# An antibody Fv against a HicB-like antitoxin

The target, a bacterial HicB-like antitoxin domain-containing protein: MVYKVALFASEEGYSVQVPGLPGCCSQGATEAEALDNIADAIREYLEVAAELAEEAQAELREVEVEA

The starting antibody Fv: VH: EVHLVESGGALVKPGGSLKLSCAASGFTFSKRSMSWVRQTPDKRLEWVATISRRGSRIYYPDSVKGQFTISRDNAKNTLYLQMSSLKSEDTAMYYCSIDHFGLFVYWGQGTSVTVSS VL: DVLMTQTPLSLPVSLGDQASISCKSSQSLLDKYFNTVYEWYLQKPGQSPKLLVYKLLDRASGVPDRFSGSGSGTDFTLKISRVEAEDLGTYYCFQAIMFLLAFGGGTKLEIK

Computed backbone of the complex, before any changes:
Amino acid sequence: MVYKVALFASEEGYSVQVPGLPGCCSQGATEAEALDNIADAIREYLEVAAELAEEAQAELREVEVEA
Amino acid sequence: EVHLVESGGALVKPGGSLKLSCAASGFTFSKRSMSWVRQTPDKRLEWVATISRRGSRIYYPDSVKGQFTISRDNAKNTLYLQMSSLKSEDTAMYYCSIDHFGLFVYWGQGTSVTVSS
Amino acid sequence: DVLMTQTPLSLPVSLGDQASISCKSSQSLLDKYFNTVYEWYLQKPGQSPKLLVYKLLDRASGVPDRFSGSGSGTDFTLKISRVEAEDLGTYYCFQAIMFLLAFGGGTKLEIK
């Protein structure tokens, strides 16, 4: 699975946002570090979001999205 | 049932240090990010620290960066906040919370910190 | 820094009334990347805050459907269609984007 992310560079390092995932962001001193951190954040975000939906009594389904 | 119990709040003098603990039960602590949020005497709420489930991502507001250190021990299901160089503006009720990327899902009952000479 | 202006500071109501609470941010909160967090919390007397509404519109588990959120950009609103005694307490809005996190100053909902 490949996600597109918005990378922002500054004098102090890198920040990353995931479009469409409210609150999912990361930082790193290097671009590689920031991208590793956002990959970790995305995995946690989606796993926990599914658990929260089940706690709210939602029924989970899976769909495959082709390019 | 989710339970978060903060402890370690005390009266301290300015310049002092204090370590808060939050004991967690009723959920898989090692799979959840955690935050500290404080409520000042005027009832305003302020976020003060976040730590990811494995401790690899840690965030602070500028107001406490370099002053507070969040940590966790997943084997003991415990969250910590080390506070140093305490000032009167750090007087507050300190809550731990299960945090999902800015969503504070569950809050503890709080522990009171008073910084006074 | 983000300044959150929450109005009113105190909201006296009669049971069964509709109530409306508003928040405005001092920064543009238009989320070009759909990444902004919008939430409402309720703190009842003697209790810690509890999540009420998230993602602008979604109610937390166990929150009755008389609570509804709405808004766009810098402005967002919580409505209670029929106030009940259990709804009394202090309401806080919350917004976050890229580690700019702010709570509103609070609105005390009370019986007149």

The site has a helical face, with the acidic Asp36, Asp40, Glu44, Glu47 and Glu51 set among Ala41, Arg43, Tyr45 and Val48. Beside it lie strands carrying Phe8, Gln17 and Gln27, and a loop from Val18 to Cys24. At the start, the heavy chain covers mainly the helical face and the light chain the strands and loop.

Antibody residues are labelled heavy or light and numbered sequentially along each chain; unlabelled residues are the target's. Each mutant is built on the incumbent, the best design so far, and compared with it. All structures and outcomes are computed, and none has been confirmed by experiment.

## CDR-H3 and CDR-H1

The first mutant changes heavy glycine 102, which has no steady contact with the target, to histidine. Predicted binding is stronger, and the mutant becomes the incumbent. Heavy His102 only grazes Gly23 and Cys25. It may fill a little space or stiffen CDR-H3, but such faint contacts do not establish a cause.

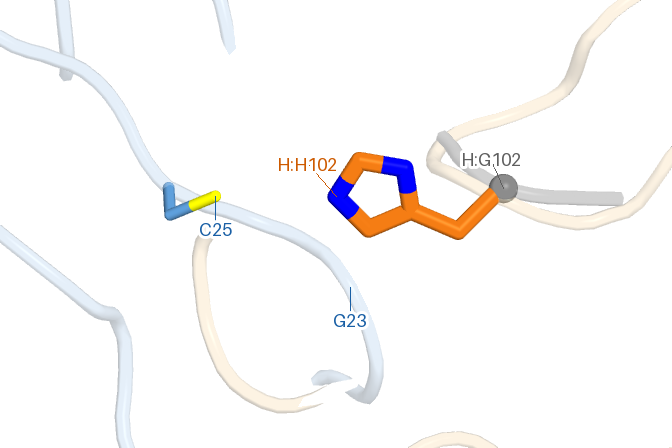
Heavy glycine 102 to histidine near Gly23 and Cys25, with the old side chain in gray, the new in orange and target residues in blue. Dashes in these pictures mark polar contacts in a single prediction; the text counts only contacts that most of the models share.

Next comes heavy serine 33 to arginine. The serine hydrogen-bonds to Glu44 through both its backbone and its side chain. The mutant is far less likely to bind, by the model, which cannot place it on the target with confidence. Although arginine complements glutamate in charge, it is probably too long for a spot where a small hydroxyl already reaches.

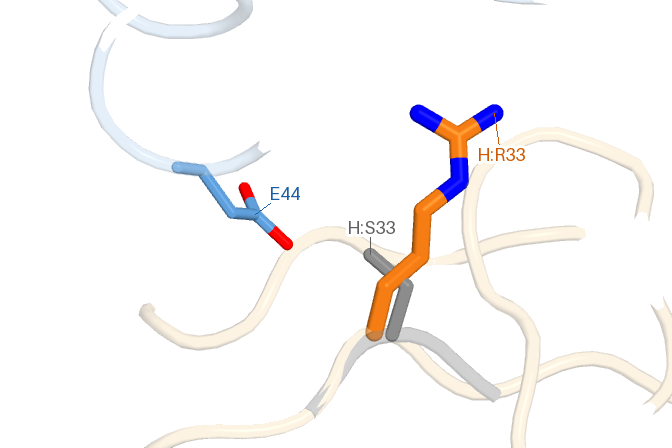
Heavy serine 33 to arginine, shown with Glu44.

Heavy lysine 31, which brushes Val48 and Glu51, is changed to histidine. The modelled interface improves, and the replacement is kept. Heavy His31 brushes the same residues, while far away light Met98 gains contact with Ser15. The local contacts offer no clear explanation.

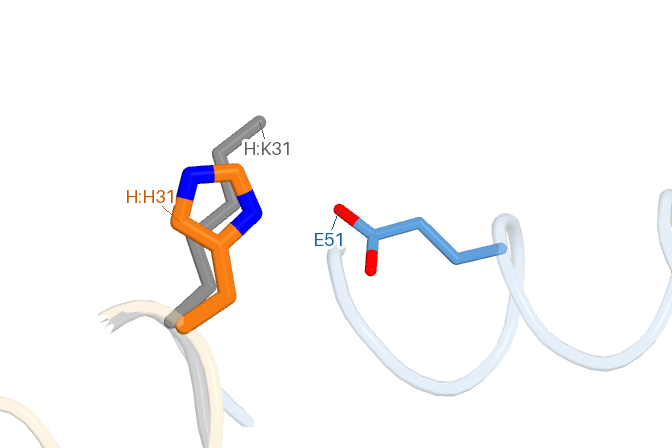
Heavy lysine 31 to histidine, shown with Glu51.

One mutant combines heavy phenylalanine 101 to tyrosine with light threonine 36 to leucine. The phenylalanine nestles between loop and helix against Gly23, Cys24, Ala41, Glu44 and Tyr45; the threonine just reaches Pro22. The pair comes out far behind in the prediction. Heavy Tyr101 keeps the packing and adds hydrogen bonds to Glu44 and the Ala41 backbone, and light Leu36 still only skims Pro22. However, light Asn35 loses its contact with Gln17 and its backbone bond to Gly23. Burying a hydroxyl may cost more than its bonds repay, though either replacement could be responsible.

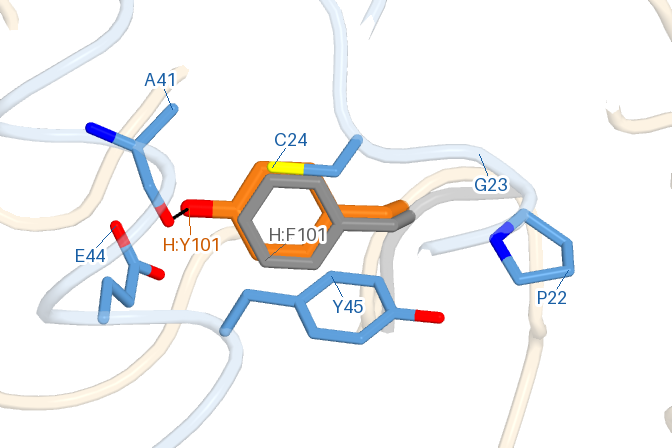
Heavy phenylalanine 101 to tyrosine, with Pro22, Gly23, Cys24, Ala41, Glu44 and Tyr45.

## The heavy chain along the helical face

Heavy arginine 53 to aspartate reverses the charge of a residue that lies against Glu44 and forms a salt bridge with Glu47. Predicted affinity is essentially unchanged, and the incumbent stays. Heavy Asp53 pairs with Arg43 instead and bonds to Glu44 through its backbone, but sits close to the like charges of Asp40 and Glu44. Heavy Arg54 also settles against Arg43. Gains and losses plausibly cancel, since partners of either charge are within reach.

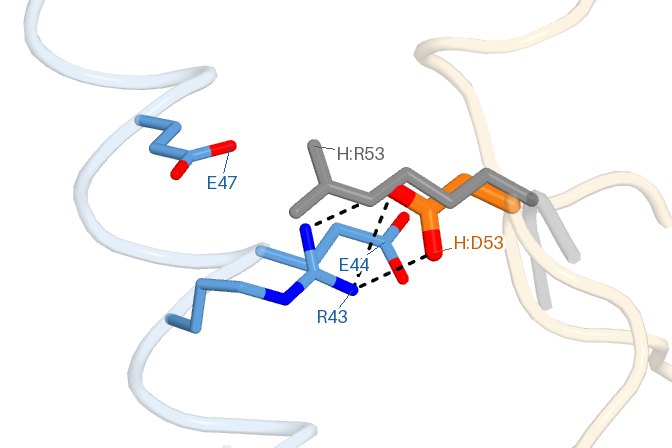
Heavy arginine 53 to aspartate, with Arg43, Glu44 and Glu47.

The next mutant joins heavy tyrosine 59 to arginine with heavy phenylalanine 101 to tryptophan. The tyrosine rests on Gln27, and the phenylalanine occupies the pocket between loop and helix. The modelled interface deteriorates sharply, and no reliable pose emerges. Tryptophan may overfill the pocket, but its effect cannot be separated from that of the new charge.

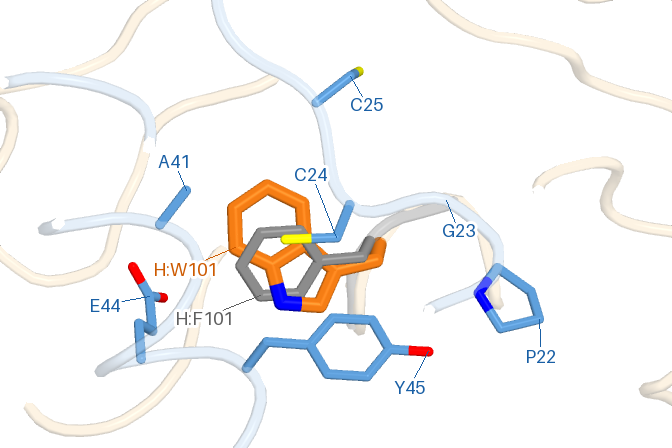
Heavy phenylalanine 101 to tryptophan, with Pro22 through Cys25, Ala41, Glu44 and Tyr45.

Heavy arginine 57 lies across Asn37 and Ala41 and forms salt bridges with Asp40 and Glu44. With this residue changed to lysine, predicted binding is much weaker, and the model finds no convincing placement. Charge alone seems insufficient: arginine's broad, flat guanidinium group can span neighboring carboxylates in a way that lysine's compact amine cannot easily copy.

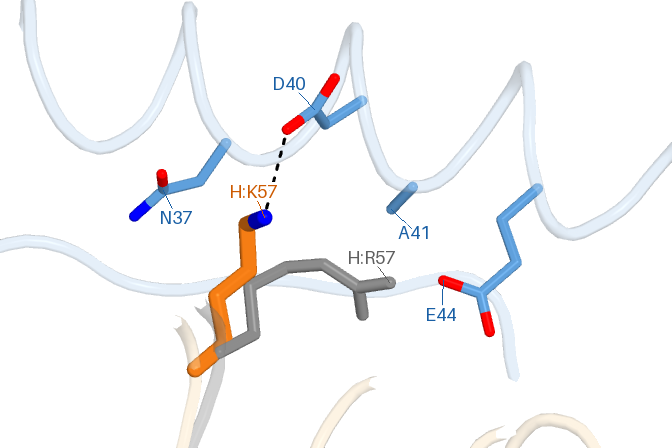
Heavy arginine 57 to lysine, with Asn37, Asp40, Ala41 and Glu44.

Heavy arginine 32 to alanine shortens a side chain that leans on Val48. This mutant falls well behind in the prediction. The alanine has no steady target contact, heavy Ser33 loses its backbone bond to Glu44, and heavy His100 leaves Tyr45, although heavy Arg53 gains a salt bridge to Glu44. The long side chain probably both covers Val48 and supports the neighboring loops.

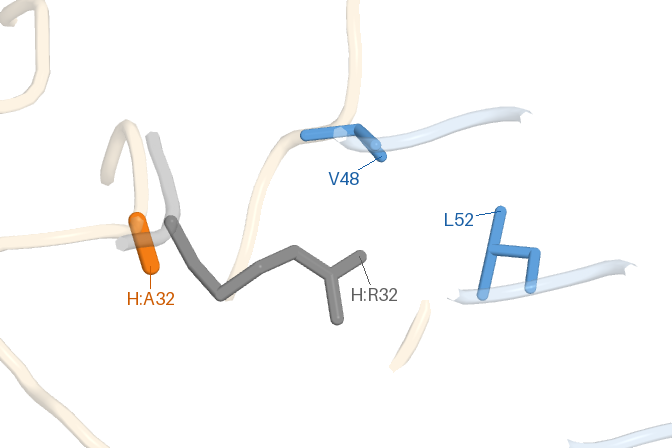
Heavy arginine 32 to alanine, with Val48 and Leu52.

Heavy arginine 53 to glutamine is then paired with heavy phenylalanine 101 to tyrosine, altering both the partner of Glu47 and the ring in the pocket. Predicted affinity is far lower. Heavy Gln53 still touches Glu44 but has no salt bridge. Heavy Tyr101 bonds to the backbones of Ala41 and Tyr45 while losing its packing on Cys24, Ala41 and Glu44. Heavy His31 gains contact with Glu51, but heavy Ser33 lets go of Glu44 and heavy Arg32 of Val48. Both tyrosine mutants fare badly, which casts suspicion on the hydroxyl, though neither isolates it.

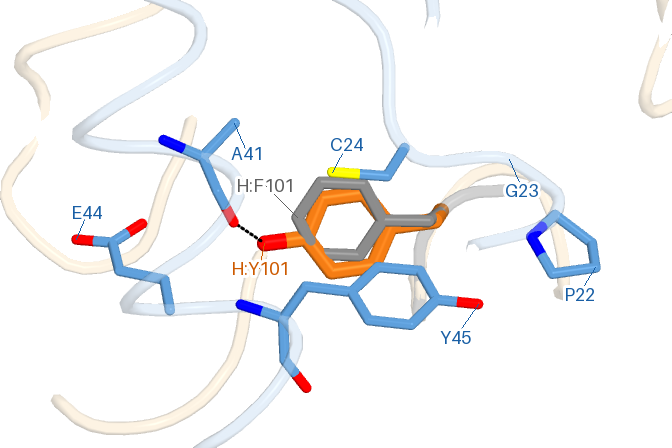
Heavy phenylalanine 101 to tyrosine, with the target's Pro22 through Cys24, Ala41, Glu44 and Tyr45.

Heavy arginine 57 to isoleucine puts a branched hydrocarbon in place of the bridge between Asp40 and Glu44. By the model, this mutant is much less likely to bind. The isoleucine touches Ser26 and Asn37 and cannot pair with either acid. Heavy Arg53 and heavy Arg54 pick up Asp40 and Asp36, respectively, while heavy Ser56 loses Asp40 and heavy Tyr59 loses Gln27. Taken with the lysine result, this suggests a need for arginine's shape as well as its charge.

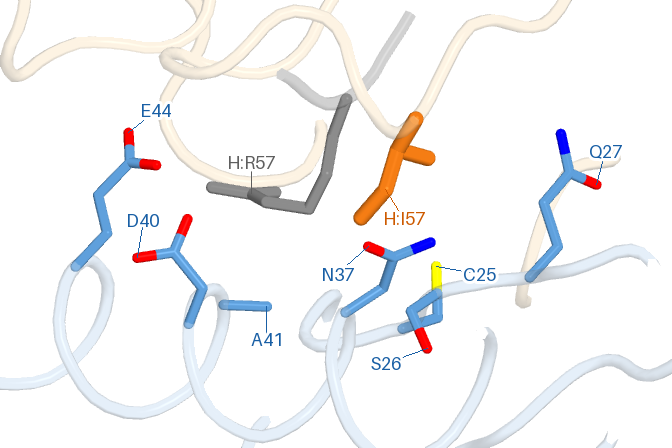
Heavy arginine 57 to isoleucine, with Cys25 through Gln27, Asn37, Asp40, Ala41 and Glu44.

## The light chain at the strands and loop

Light phenylalanine 34 to isoleucine is combined with heavy serine 33 to arginine. The phenylalanine skims Pro19 through Pro22, and the serine hydrogen-bonds to Glu44. Predicted binding is much weaker. Light Ile34 lies against Gln17 and Pro19, with a backbone bond to Gln17. Heavy Arg33 keeps only the backbone bond to Glu44, while heavy Ser56 loses Asp40 and heavy Arg57 loses Ala41. The arginine was very unfavorable alone and could explain the result, leaving the isoleucine's worth unknown.

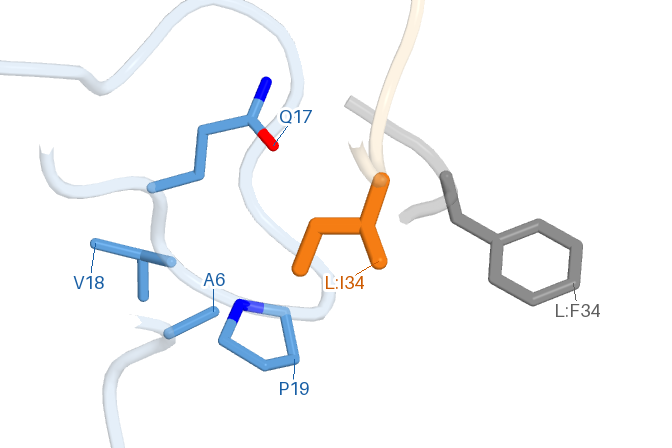
Light phenylalanine 34 to isoleucine, with the old binder laid onto the new pose beside Ala6, Gln17, Val18 and Pro19.

Another mutant carries light asparagine 35 to aspartate and light isoleucine 97 to leucine. The asparagine touches Gln17 and hydrogen-bonds to the backbone at Val18, Leu21, Gly23 and Cys24; the isoleucine has no steady contact. This pair comes out ahead in the prediction and becomes the incumbent. Light Asp35 gives up those bonds and rests on Pro22, light Leu97 grazes Gln17, and light Lys32 gains contact with Phe8. Aspartate lacks asparagine's side-chain hydrogen-bond donor, so CDR-L1 may have settled into a different, better fit. Neither replacement can be credited alone.

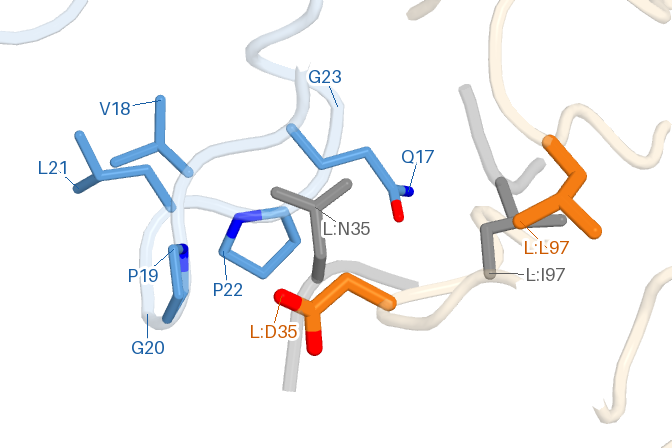
Light asparagine 35 to aspartate and light isoleucine 97 to leucine, with the target's Gln17 through Gly23.

## Around Val48 and the helix's acidic residues

Heavy arginine 32, still lying on Val48, is changed to histidine. Predicted affinity is lower. The histidine retains Val48 and adds a hydrogen bond to Glu51, yet the incumbent holds. Because this loss is milder than with alanine, bulk appears to do part of the job, with arginine's reach or charge supplying the rest.

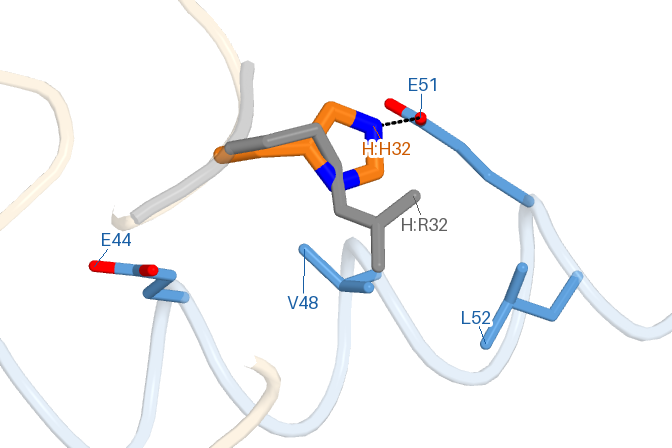
Heavy arginine 32 to histidine, with Glu44, Val48, Glu51 and Leu52.

Heavy serine 56 to lysine comes together with heavy histidine 100 to asparagine. The serine hydrogen-bonds to Asp40, and the histidine sits against Tyr45 and Val48. The modelled interface improves, and both replacements are carried forward. Heavy Lys56 stretches along Asp40 and Asp36 and forms a salt bridge with the latter. Heavy Asn100 makes only faint contact with Val48 and Leu52, and heavy Arg53 gains a backbone bond to Glu44. The new charge pair is an appealing explanation, but the lysine is not tested alone.

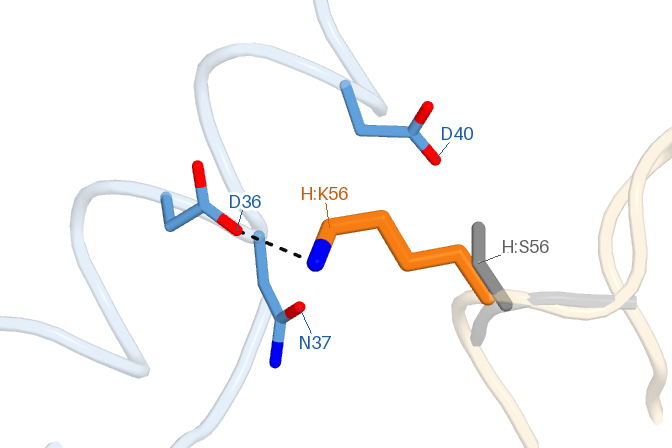
Heavy serine 56 to lysine, with Asp36, Asn37 and Asp40.

Heavy histidine 31 to lysine restores the starting residue at a position that now touches and hydrogen-bonds to Glu51. The mutant is less likely to bind, by the model, and is set aside. The lysine forms a salt bridge with Glu51, but heavy Arg53 loses its backbone bond to Glu44. Histidine is thus preferred in both backgrounds, perhaps because a compact ring seats CDR-H1 better than a flexible, exposed charge does.

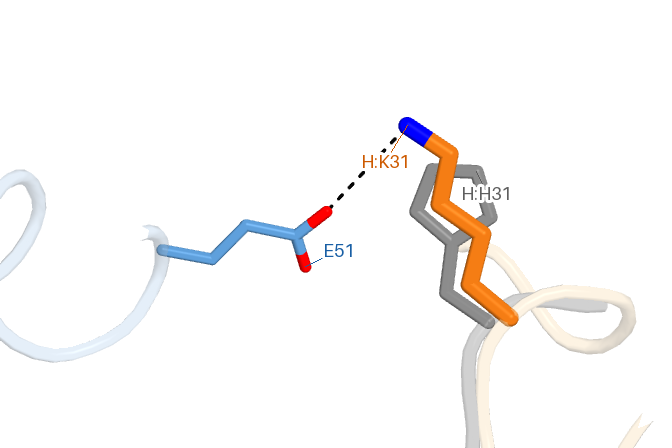
Heavy histidine 31 to lysine, shown with Glu51.

Heavy serine 52 to phenylalanine is paired with heavy arginine 53 to asparagine. The serine lies just within reach of Asp40 and Glu44, while the arginine engages Glu44 and Glu47. The mutant ends far behind in the prediction, without a dependable pose. Since aspartate was tolerated at heavy position 53, crowding by the new ring is the likelier cause, though the asparagine may contribute.

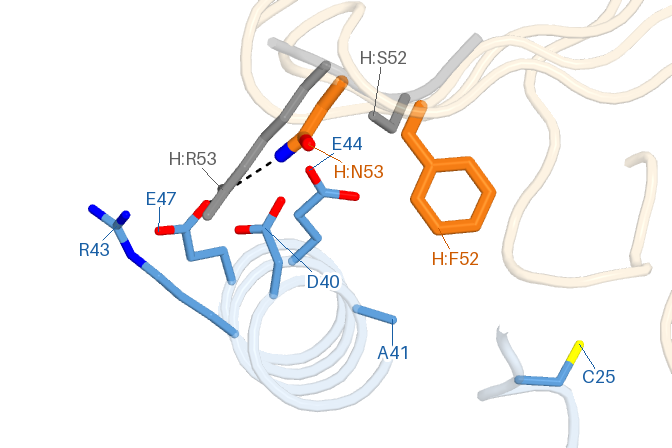
Heavy arginine 53 to asparagine and heavy serine 52 to phenylalanine, with Cys25, Asp40, Ala41, Arg43, Glu44 and Glu47.

Heavy arginine 53 to lysine is combined with heavy tyrosine 59 to histidine. The arginine holds Glu44 and Glu47, and the tyrosine by now only brushes Cys25, Ser26 and Gln27. Predicted binding is weaker, so the incumbent remains. Heavy Lys53 reproduces the arginine's contacts, and heavy His59 grazes only Gln27. These small differences do not reveal which replacement is costly.

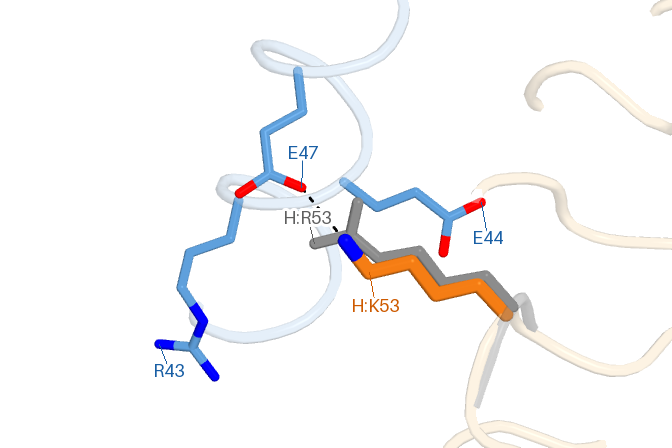
Heavy arginine 53 to lysine, with Arg43, Glu44 and Glu47.

## What the target wants

The best design carries heavy His31, Lys56, Asn100 and His102, with light Asp35 and Leu97. Its modelled interface is confident, and its predicted binding is far stronger than that of the start.

Its sequence: VH: EVHLVESGGALVKPGGSLKLSCAASGFTFSHRSMSWVRQTPDKRLEWVATISRRGKRIYYPDSVKGQFTISRDNAKNTLYLQMSSLKSEDTAMYYCSIDNFHLFVYWGQGTSVTVSS VL: DVLMTQTPLSLPVSLGDQASISCKSSQSLLDKYFDTVYEWYLQKPGQSPKLLVYKLLDRASGVPDRFSGSGSGTDFTLKISRVEAEDLGTYYCFQALMFLLAFGGGTKLEIK

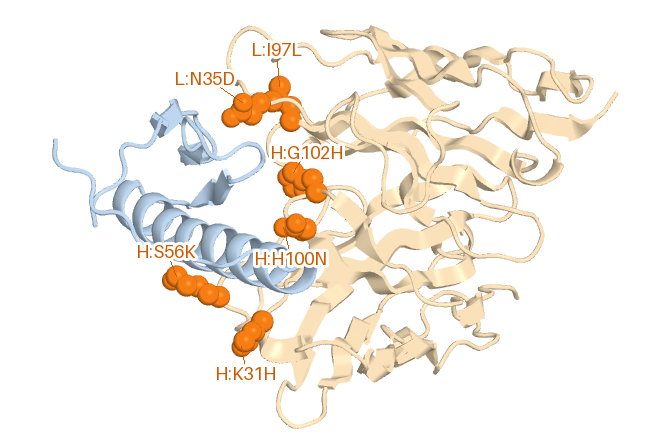
The final complex, with the target in pale blue, the binder in pale orange and side chains that differ from the start as orange spheres.

On the helical face, the predictions favor arginine at heavy 57 to span Asp40 and Glu44, a small hydrogen-bonding serine at heavy 33 for Glu44, and arginine at heavy 32 over Val48. They prefer histidine to lysine at heavy 31, near Glu51. Lysine at heavy 56, reaching Asp36, is favored together with asparagine at heavy 100. Heavy 53 accepts either arginine or aspartate.

Between helix and loop, the predictions favor keeping phenylalanine at heavy 101, although its alternatives appear only in paired mutants, with histidine in place of glycine at heavy 102. On the strands and loop, the best model spreads light Lys32, Tyr33, Phe34, Met98 and Phe99 over a surface that includes Phe8, Gln17, Pro19 and Cys25. Most of these positions are untested, and light Asp35 and Leu97 are supported only as a pair.

The predictions argue against arginine at heavy 33, smaller residues at heavy 32, and lysine or isoleucine at heavy 57. More tentatively, they discourage bulk at heavy 52 and a larger or more polar ring at heavy 101. Acidic as this face is, an extra positive charge or hydrogen bond does not by itself improve predicted binding; the side chain must also fit the space.